Substitutions in a minibinder against a Veillonellaceae protein

Our target is a large polyvalent protein-associated domain-containing protein from Veillonellaceae, or possibly one domain of it: MTIEEFKDMVATTDTTYEYNGKTFLACGTDKGYEFLSNEERAYYDTIDDLVNNQMFDGKPLKDCLPQVDW

We start from this minibinder of 76 residues: SKRSEEKKEKFRKSQIKFLNEAIESGKVSDEVRELLELVIEDIKKNGSSVTSKFPPEVRKIIIEAMADALNEIANQ

This is the structural model for those sequences.
Amino acid sequence: MTIEEFKDMVATTDTTYEYNGKTFLACGTDKGYEFLSNEERAYYDTIDDLVNNQMFDGKPLKDCLPQVDW
Amino acid sequence: SKRSEEKKEKFRKSQIKFLNEAIESGKVSDEVRELLELVIEDIKKNGSSVTSKFPPEVRKIIIEAMADALNEIANQ
Repeated sequence: MTIEEFKDMVATTDTTYEYNGKTFLACGTDKGYEFLSNEERAYYDTIDDLVNNQMFDGKPLKDCLPQVDW
Repeated sequence: SKRSEEKKEKFRKSQIKFLNEAIESGKVSDEVRELLELVIEDIKKNGSSVTSKFPPEVRKIIIEAMADALNEIANQ
């Protein structure tokens, strides 16, 4: 999926994303965004900070998105 | 994909389970309980809810249930 598709999904739907056999979720909150996996939780002020800085499967989330199954 | 859809169904069932546990805990107000029931109905009817639509106390419970659900399905 593209970064823009991810941003739109996260803003409107609490759903799971699959990457390399692993599952994560991101959701919008009143003041920012939550990232969830079975290994960690993280909070970001913006969706751009989330996709650029959140690590998943050893790389930034933005680099996982092209191969995400949703 | 079929794998992704199966994971979403496992997640939804697990999320609903944890939300019901929060409701049955006796630790939430009647107002919070009613809102959590709407979250469950959203999940059953639409396949998902939207955490940002709810007040802070409810959002905290929804996020905890999602975290617990992700842990549960990772262990299956």

The site consists of several target strands, their loops and a short stretch of helix. The binder's first helix lies against target T16, E18, L25 and D69. A binder loop, from S49 to S52, runs past target T12, D14 and T29. The binder's third helix crosses target L25, C27 and L36, with target D30, N38 and R41 around the edges.

All structures and outcomes here are computed, and none has been tested in the laboratory. We make each variant from the best design so far, which I'll call the reference, and compare the two.

Let's begin with S1N, which is expected to hurt. At the very tip of the binder, serine hydrogen bonds to target D69 through both backbone and side chain. Asparagine keeps a side-chain bond and rests against D69, but the backbone bond disappears, which may account for the cost.

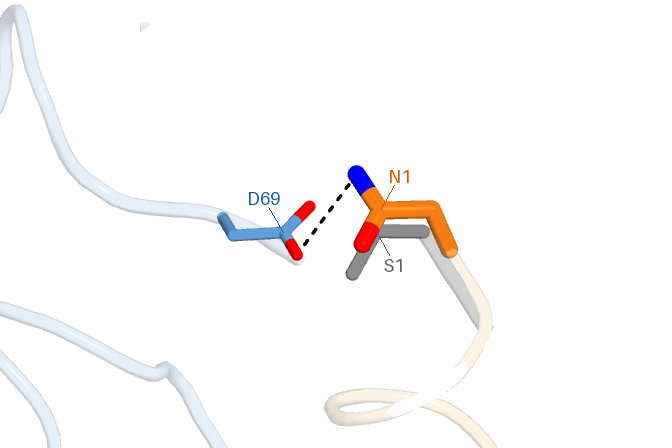
S1N beside target D69, with the old side chain in gray, the new one in orange and the target in blue. Here and below, any dashes link polar atoms that lie close in one sampled model; only those that persist from model to model count as bonds in the text.

With F11L/L70F, predicted affinity falls sharply. In the first helix, F11 lies against target T16 and L25, whereas leucine reaches only T16. In the third helix, the new phenylalanine keeps L70's contacts with target L36 and S37 and adds T23 and F24. Either the lost ring or the added bulk could be responsible.

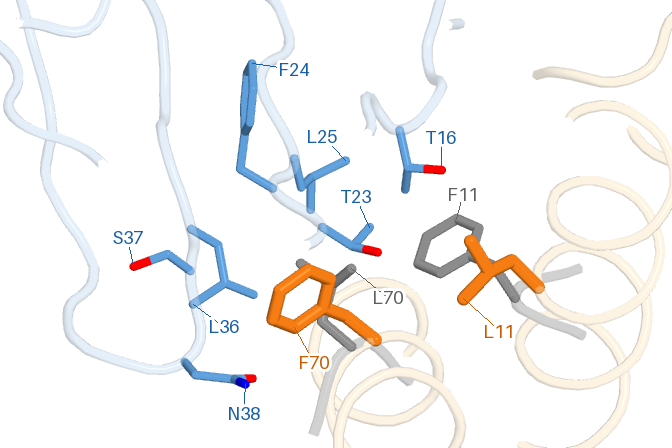
F11L and L70F among target T16, T23, F24, L25, L36 and S37.

Next, K8Y/M66P is expected to be a much weaker binder. In the reference, binder K8 hydrogen bonds to the backbone of target T16, and binder M66 nestles among target D14, L25, C27 and L36. The variant cannot be placed reliably on the target, so we have no new contacts to read. Proline tends to break helices, making it a suspect, but the tyrosine may contribute too.

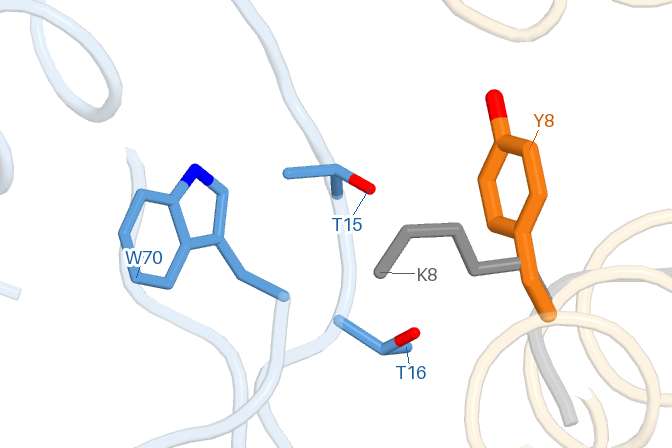
K8Y near target T15, T16 and W70, with the variant laid onto the reference pose.

Now take L70V. Computed binding goes down a long way. Valine is a carbon smaller than leucine, and it keeps target S37 but no longer reaches target L36. Binder M66 also loses touch with L36, suggesting that the shorter side chain loosens the packing over this hydrophobic patch.

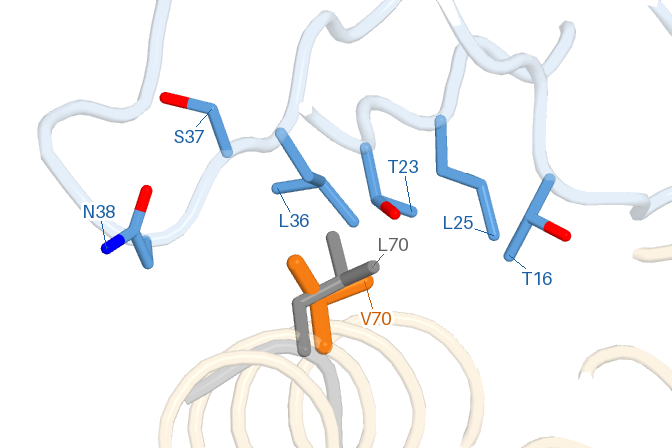
L70V with target L25, L36, S37 and N38.

For L70I, predicted affinity is about the same, and we keep leucine. Isoleucine also gives up target L36, so that loss alone cannot explain the valine result. It retains target S37, however, and picks up L25 and N38, while binder A67 comes against target L36 and R41. Apparently a side chain of leucine's size can find another way to pack.

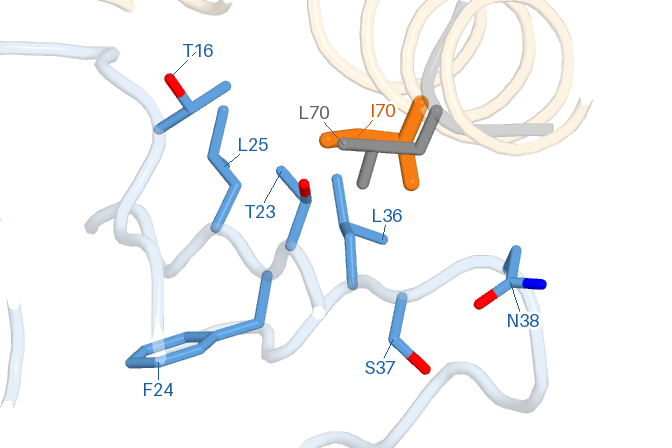
L70I surrounded by target L25, L36, S37 and N38.

Back in the first helix, K8M is expected to hurt badly. Methionine is long and flexible like lysine and still lies against target T16, but it has no amino group to donate a hydrogen bond to that residue's backbone. Since this substitution comes alone, we can reasonably infer that lysine's charged tip matters.

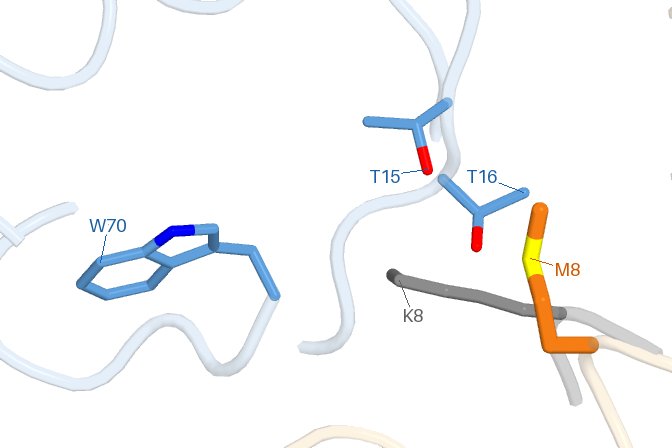
K8M next to target T15, T16 and W70.

V50R/E64R leaves computed binding essentially unchanged, and neither substitution is kept. In the binder loop, valine simply touches target T12, while arginine adds a hydrogen bond to its backbone. In the third helix, reversing the charge of E64 removes a salt bridge to target R41. A gain and a loss may be cancelling, or both may be small.

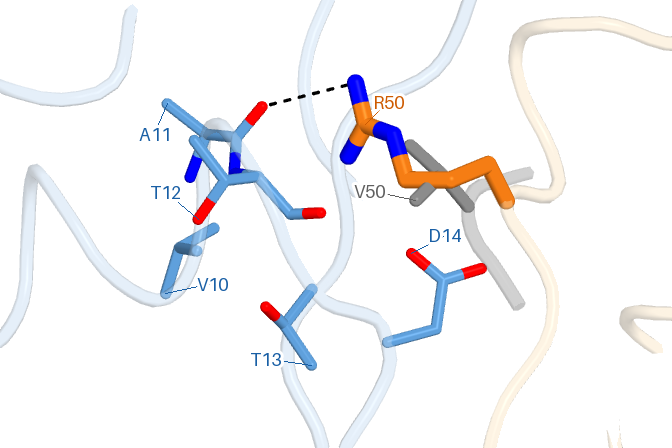
V50R alongside target A11, T12, T13 and D14.

When we make F11Y/E64Q, predicted affinity falls steeply. Tyrosine covers target T16 and L25 just as phenylalanine does, and glutamine trades the salt bridge with target R41 for a hydrogen bond. Elsewhere, binder S49 loses its backbone bond to target D14. These modest changes do not clearly explain so large a drop.

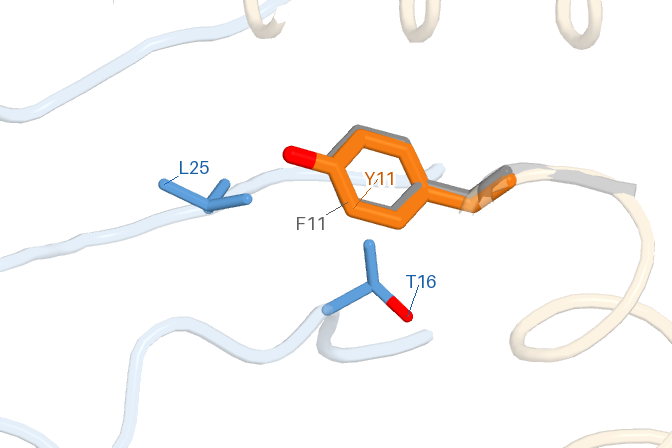
F11Y against target T16 and L25.

The variant L70S is expected to be a far weaker binder. Small, polar serine leaves target L36 and S37 and touches target T16 instead. The binder appears to shift: its N-terminus bonds to the backbone of target V68 and W70, and its F11 leaves target L25. As with valine, the likely problem is too little hydrophobic bulk at position 70.

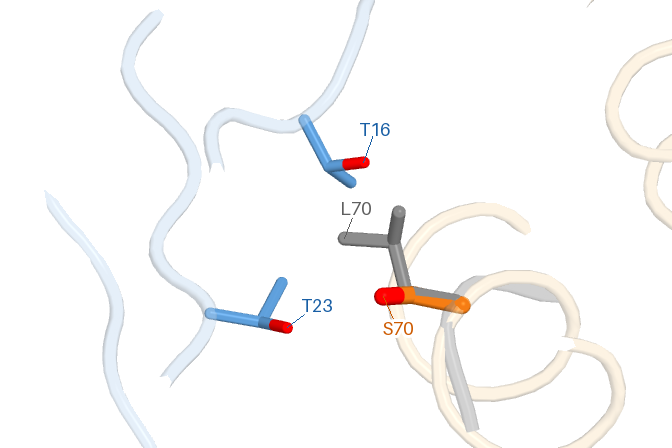
L70S near target T16 and T23, with the reference binder laid onto the new pose.

Consider S49D/N71F, for which computed binding goes down sharply. Aspartate preserves the loop's backbone bond to target D14 but puts one negative charge beside another. In the third helix, N71 rests on target N38, whereas phenylalanine finds no lasting partner. Repulsion is a plausible cause, though we cannot separate it from the lost contact.

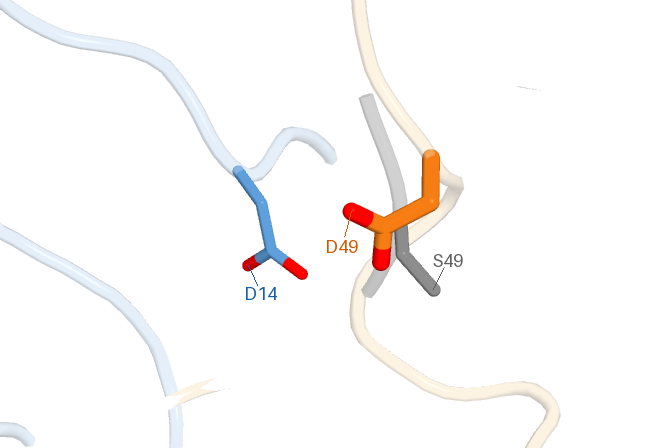
S49D beside target D14.

S1N/I63G brings a large fall in predicted affinity. This time the asparagine only grazes target D69 and W70. Glycine removes the side chain that lies on target E34 and L36, and neighbouring binder E64 loses its salt bridge to target R41. S1N alone costs less, so glycine probably adds to the damage, through lost packing or a less stable helix.

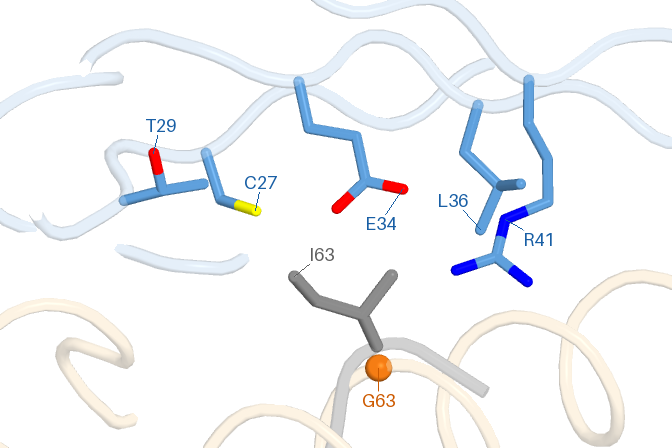
I63G facing target C27, E34, L36 and R41.

With V50N, predicted affinity rises, and this variant becomes the reference. Asparagine keeps valine's contact with target T12 and adds hydrogen bonds to the backbone of both A11 and T12. These residues end a target helix, where carbonyl groups often lack partners, so an amide seems well suited. Farther along, binder P56 now meets target D30.

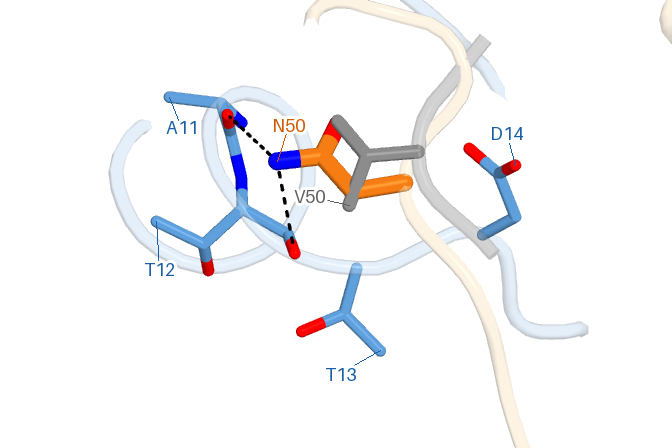
V50N with target A11, T12, T13 and D14.

From there, N50V/M66K is expected to be a weaker binder. Going back to valine removes the hydrogen bonds to target A11 and T12. Lysine at 66 forms a salt bridge with target D14 and stays on target L25, but loses C27. The reversal alone could explain the result, so we learn only that lysine does not make up for it.

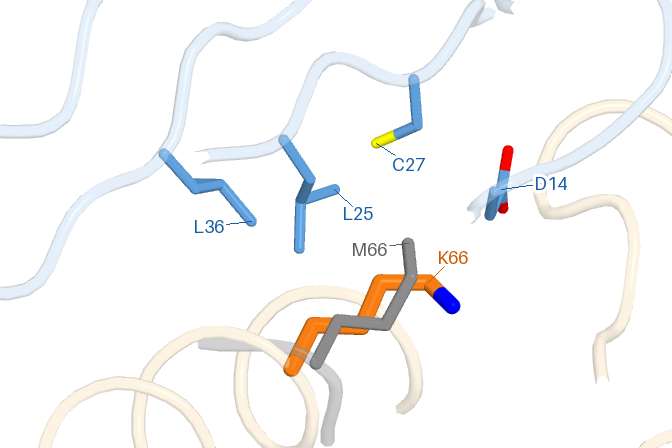
M66K among target D14, L25, C27 and L36.

The pair K8E/P56H is expected to hurt a great deal. Glutamate cannot donate lysine's hydrogen bond to the backbone of target T16, and binder S1 and S4 come away from target D69. Histidine, near the start of the third helix, hardly reaches target D30, where proline sits snugly. This agrees with K8M, although histidine may share the blame.

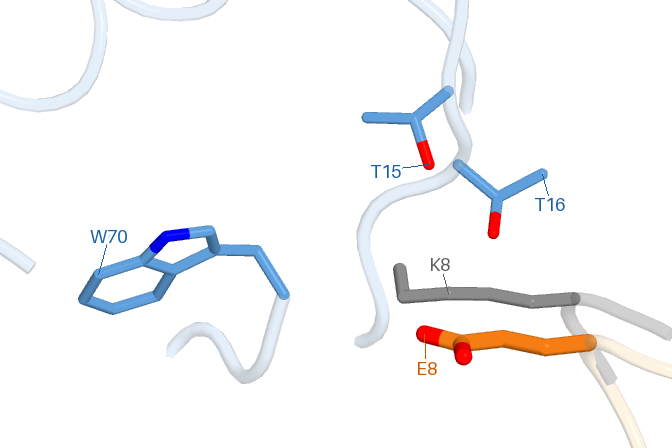
K8E near target T15, T16 and W70.

For S49P, computed binding goes down. Proline keeps the backbone bond to target D14 and also presses against that residue. Next door, however, binder N50 loses its bond to target T12, and binder M66 leaves D14. Perhaps the rigid ring bends the loop away from its preferred shape.

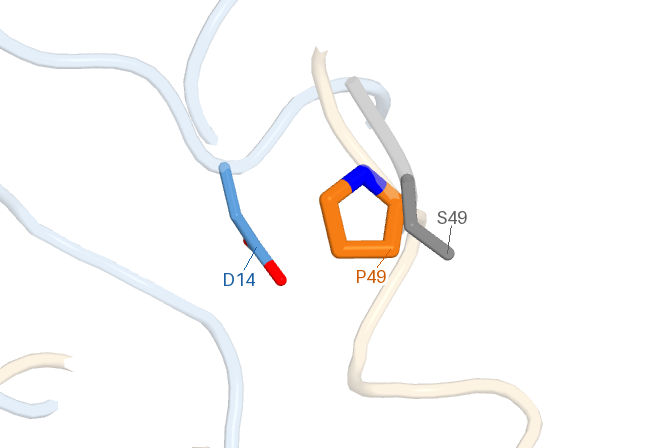
S49P against target D14.

R3H/A67W makes little difference to predicted affinity, so the reference stands. Position 3 in the first helix only skims the target with either side chain. In the third helix, alanine touches target R41, and tryptophan extends that to L36 and E39. There seems to be room for a large ring, but the extra contact brings no evident reward.

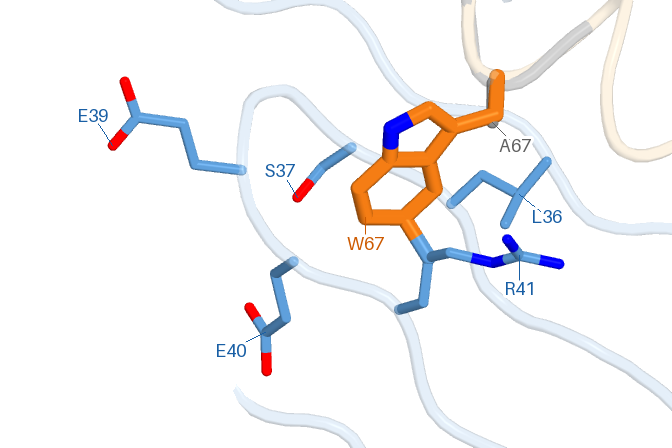
A67W over target L36, E39 and R41.

Turning to S48G/R59Q, computed binding goes up, and we carry both substitutions forward. Loop position 48 only brushes target T13 and D14, before and after. In the third helix, glutamine lies on target T29 and D30 as arginine does, but bonds to the backbone of D30 rather than T29. Binder S52 also settles onto target G28 and T29, making a backbone-to-backbone bond with G28. Glycine may free the loop, or the shorter glutamine may make room for it; no variant separates the two.

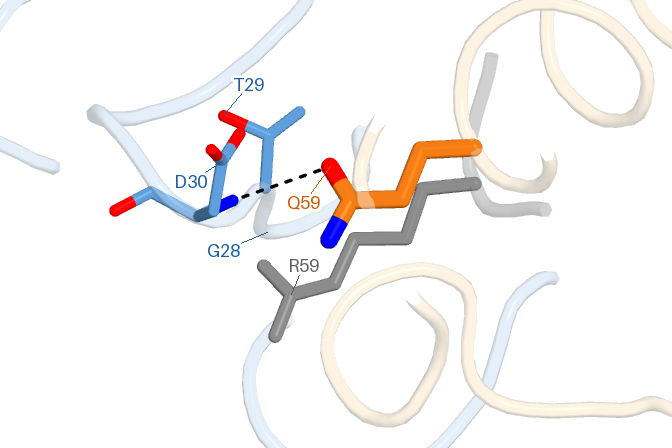
R59Q beside target G28, T29 and D30.

With K8R/T51E, predicted affinity falls far below that of the new reference. Arginine keeps the bond to the backbone of target T16, loses one to T15, and adds a salt bridge to target D69 and contact with W70. In the loop, glutamate replaces threonine's hydrogen bonds to target D14 with a nearby like charge. It bonds to target G28, while binder S52 loses its hold there. The disturbed loop looks the likelier cause, but arginine is never tested alone.

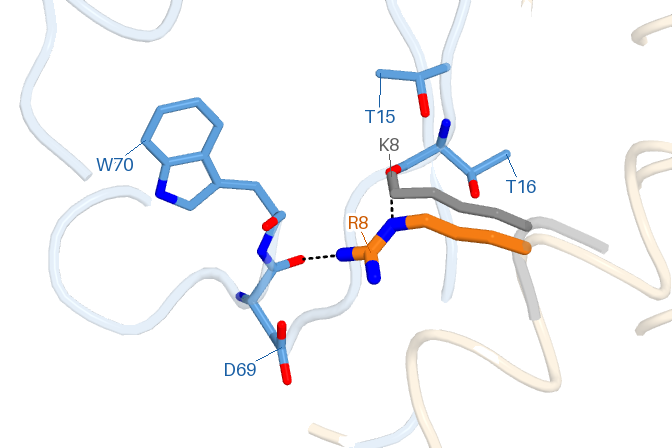
K8R with target T15, T16, D69 and W70.

Our best design therefore carries S48G/V50N/R59Q. It is expected to be a much stronger binder than the starting design, and its interface is modelled with confidence.

Here is its sequence: SKRSEEKKEKFRKSQIKFLNEAIESGKVSDEVRELLELVIEDIKKNGGSNTSKFPPEVQKIIIEAMADALNEIANQ

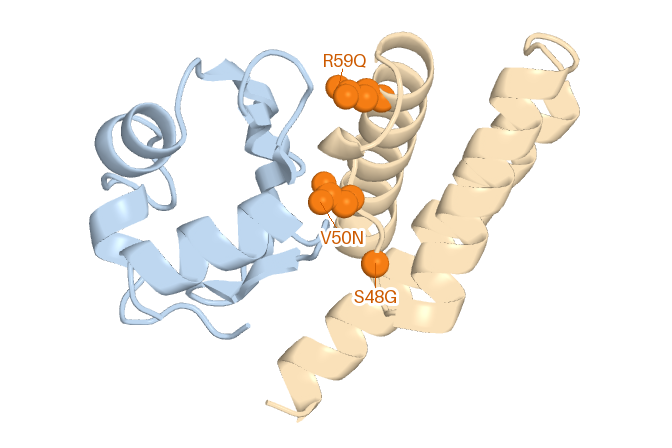
The final complex, with the target in pale blue, the binder in pale orange and the substitutions S48G, V50N and R59Q as orange spheres.

So what does this target want? The predictions favor hydrophobic packing across its strands, surrounded by hydrogen bonds to its backbone. Binder position 70 does best with leucine or isoleucine. Binder F11, I63 and M66 complete the cover over target L25, C27 and L36 and seem worth keeping, although each is changed only alongside another substitution. Among the binder's polar positions, the clearest preferences are lysine at 8 for the backbone of target T16, asparagine at 50 for target A11 and T12, and serine at 1 for target D69. Glycine at 48 and glutamine at 59 are favored as a pair.

The predictions argue against a small side chain at binder position 70, losing the hydrogen-bond donor at 8, and proline at 49. Less directly, they discourage proline at 66 or glycine at 63 within the third helix, and acidic residues at 49 or 51, where small, neutral serine and threonine let the loop hydrogen bond to target D14.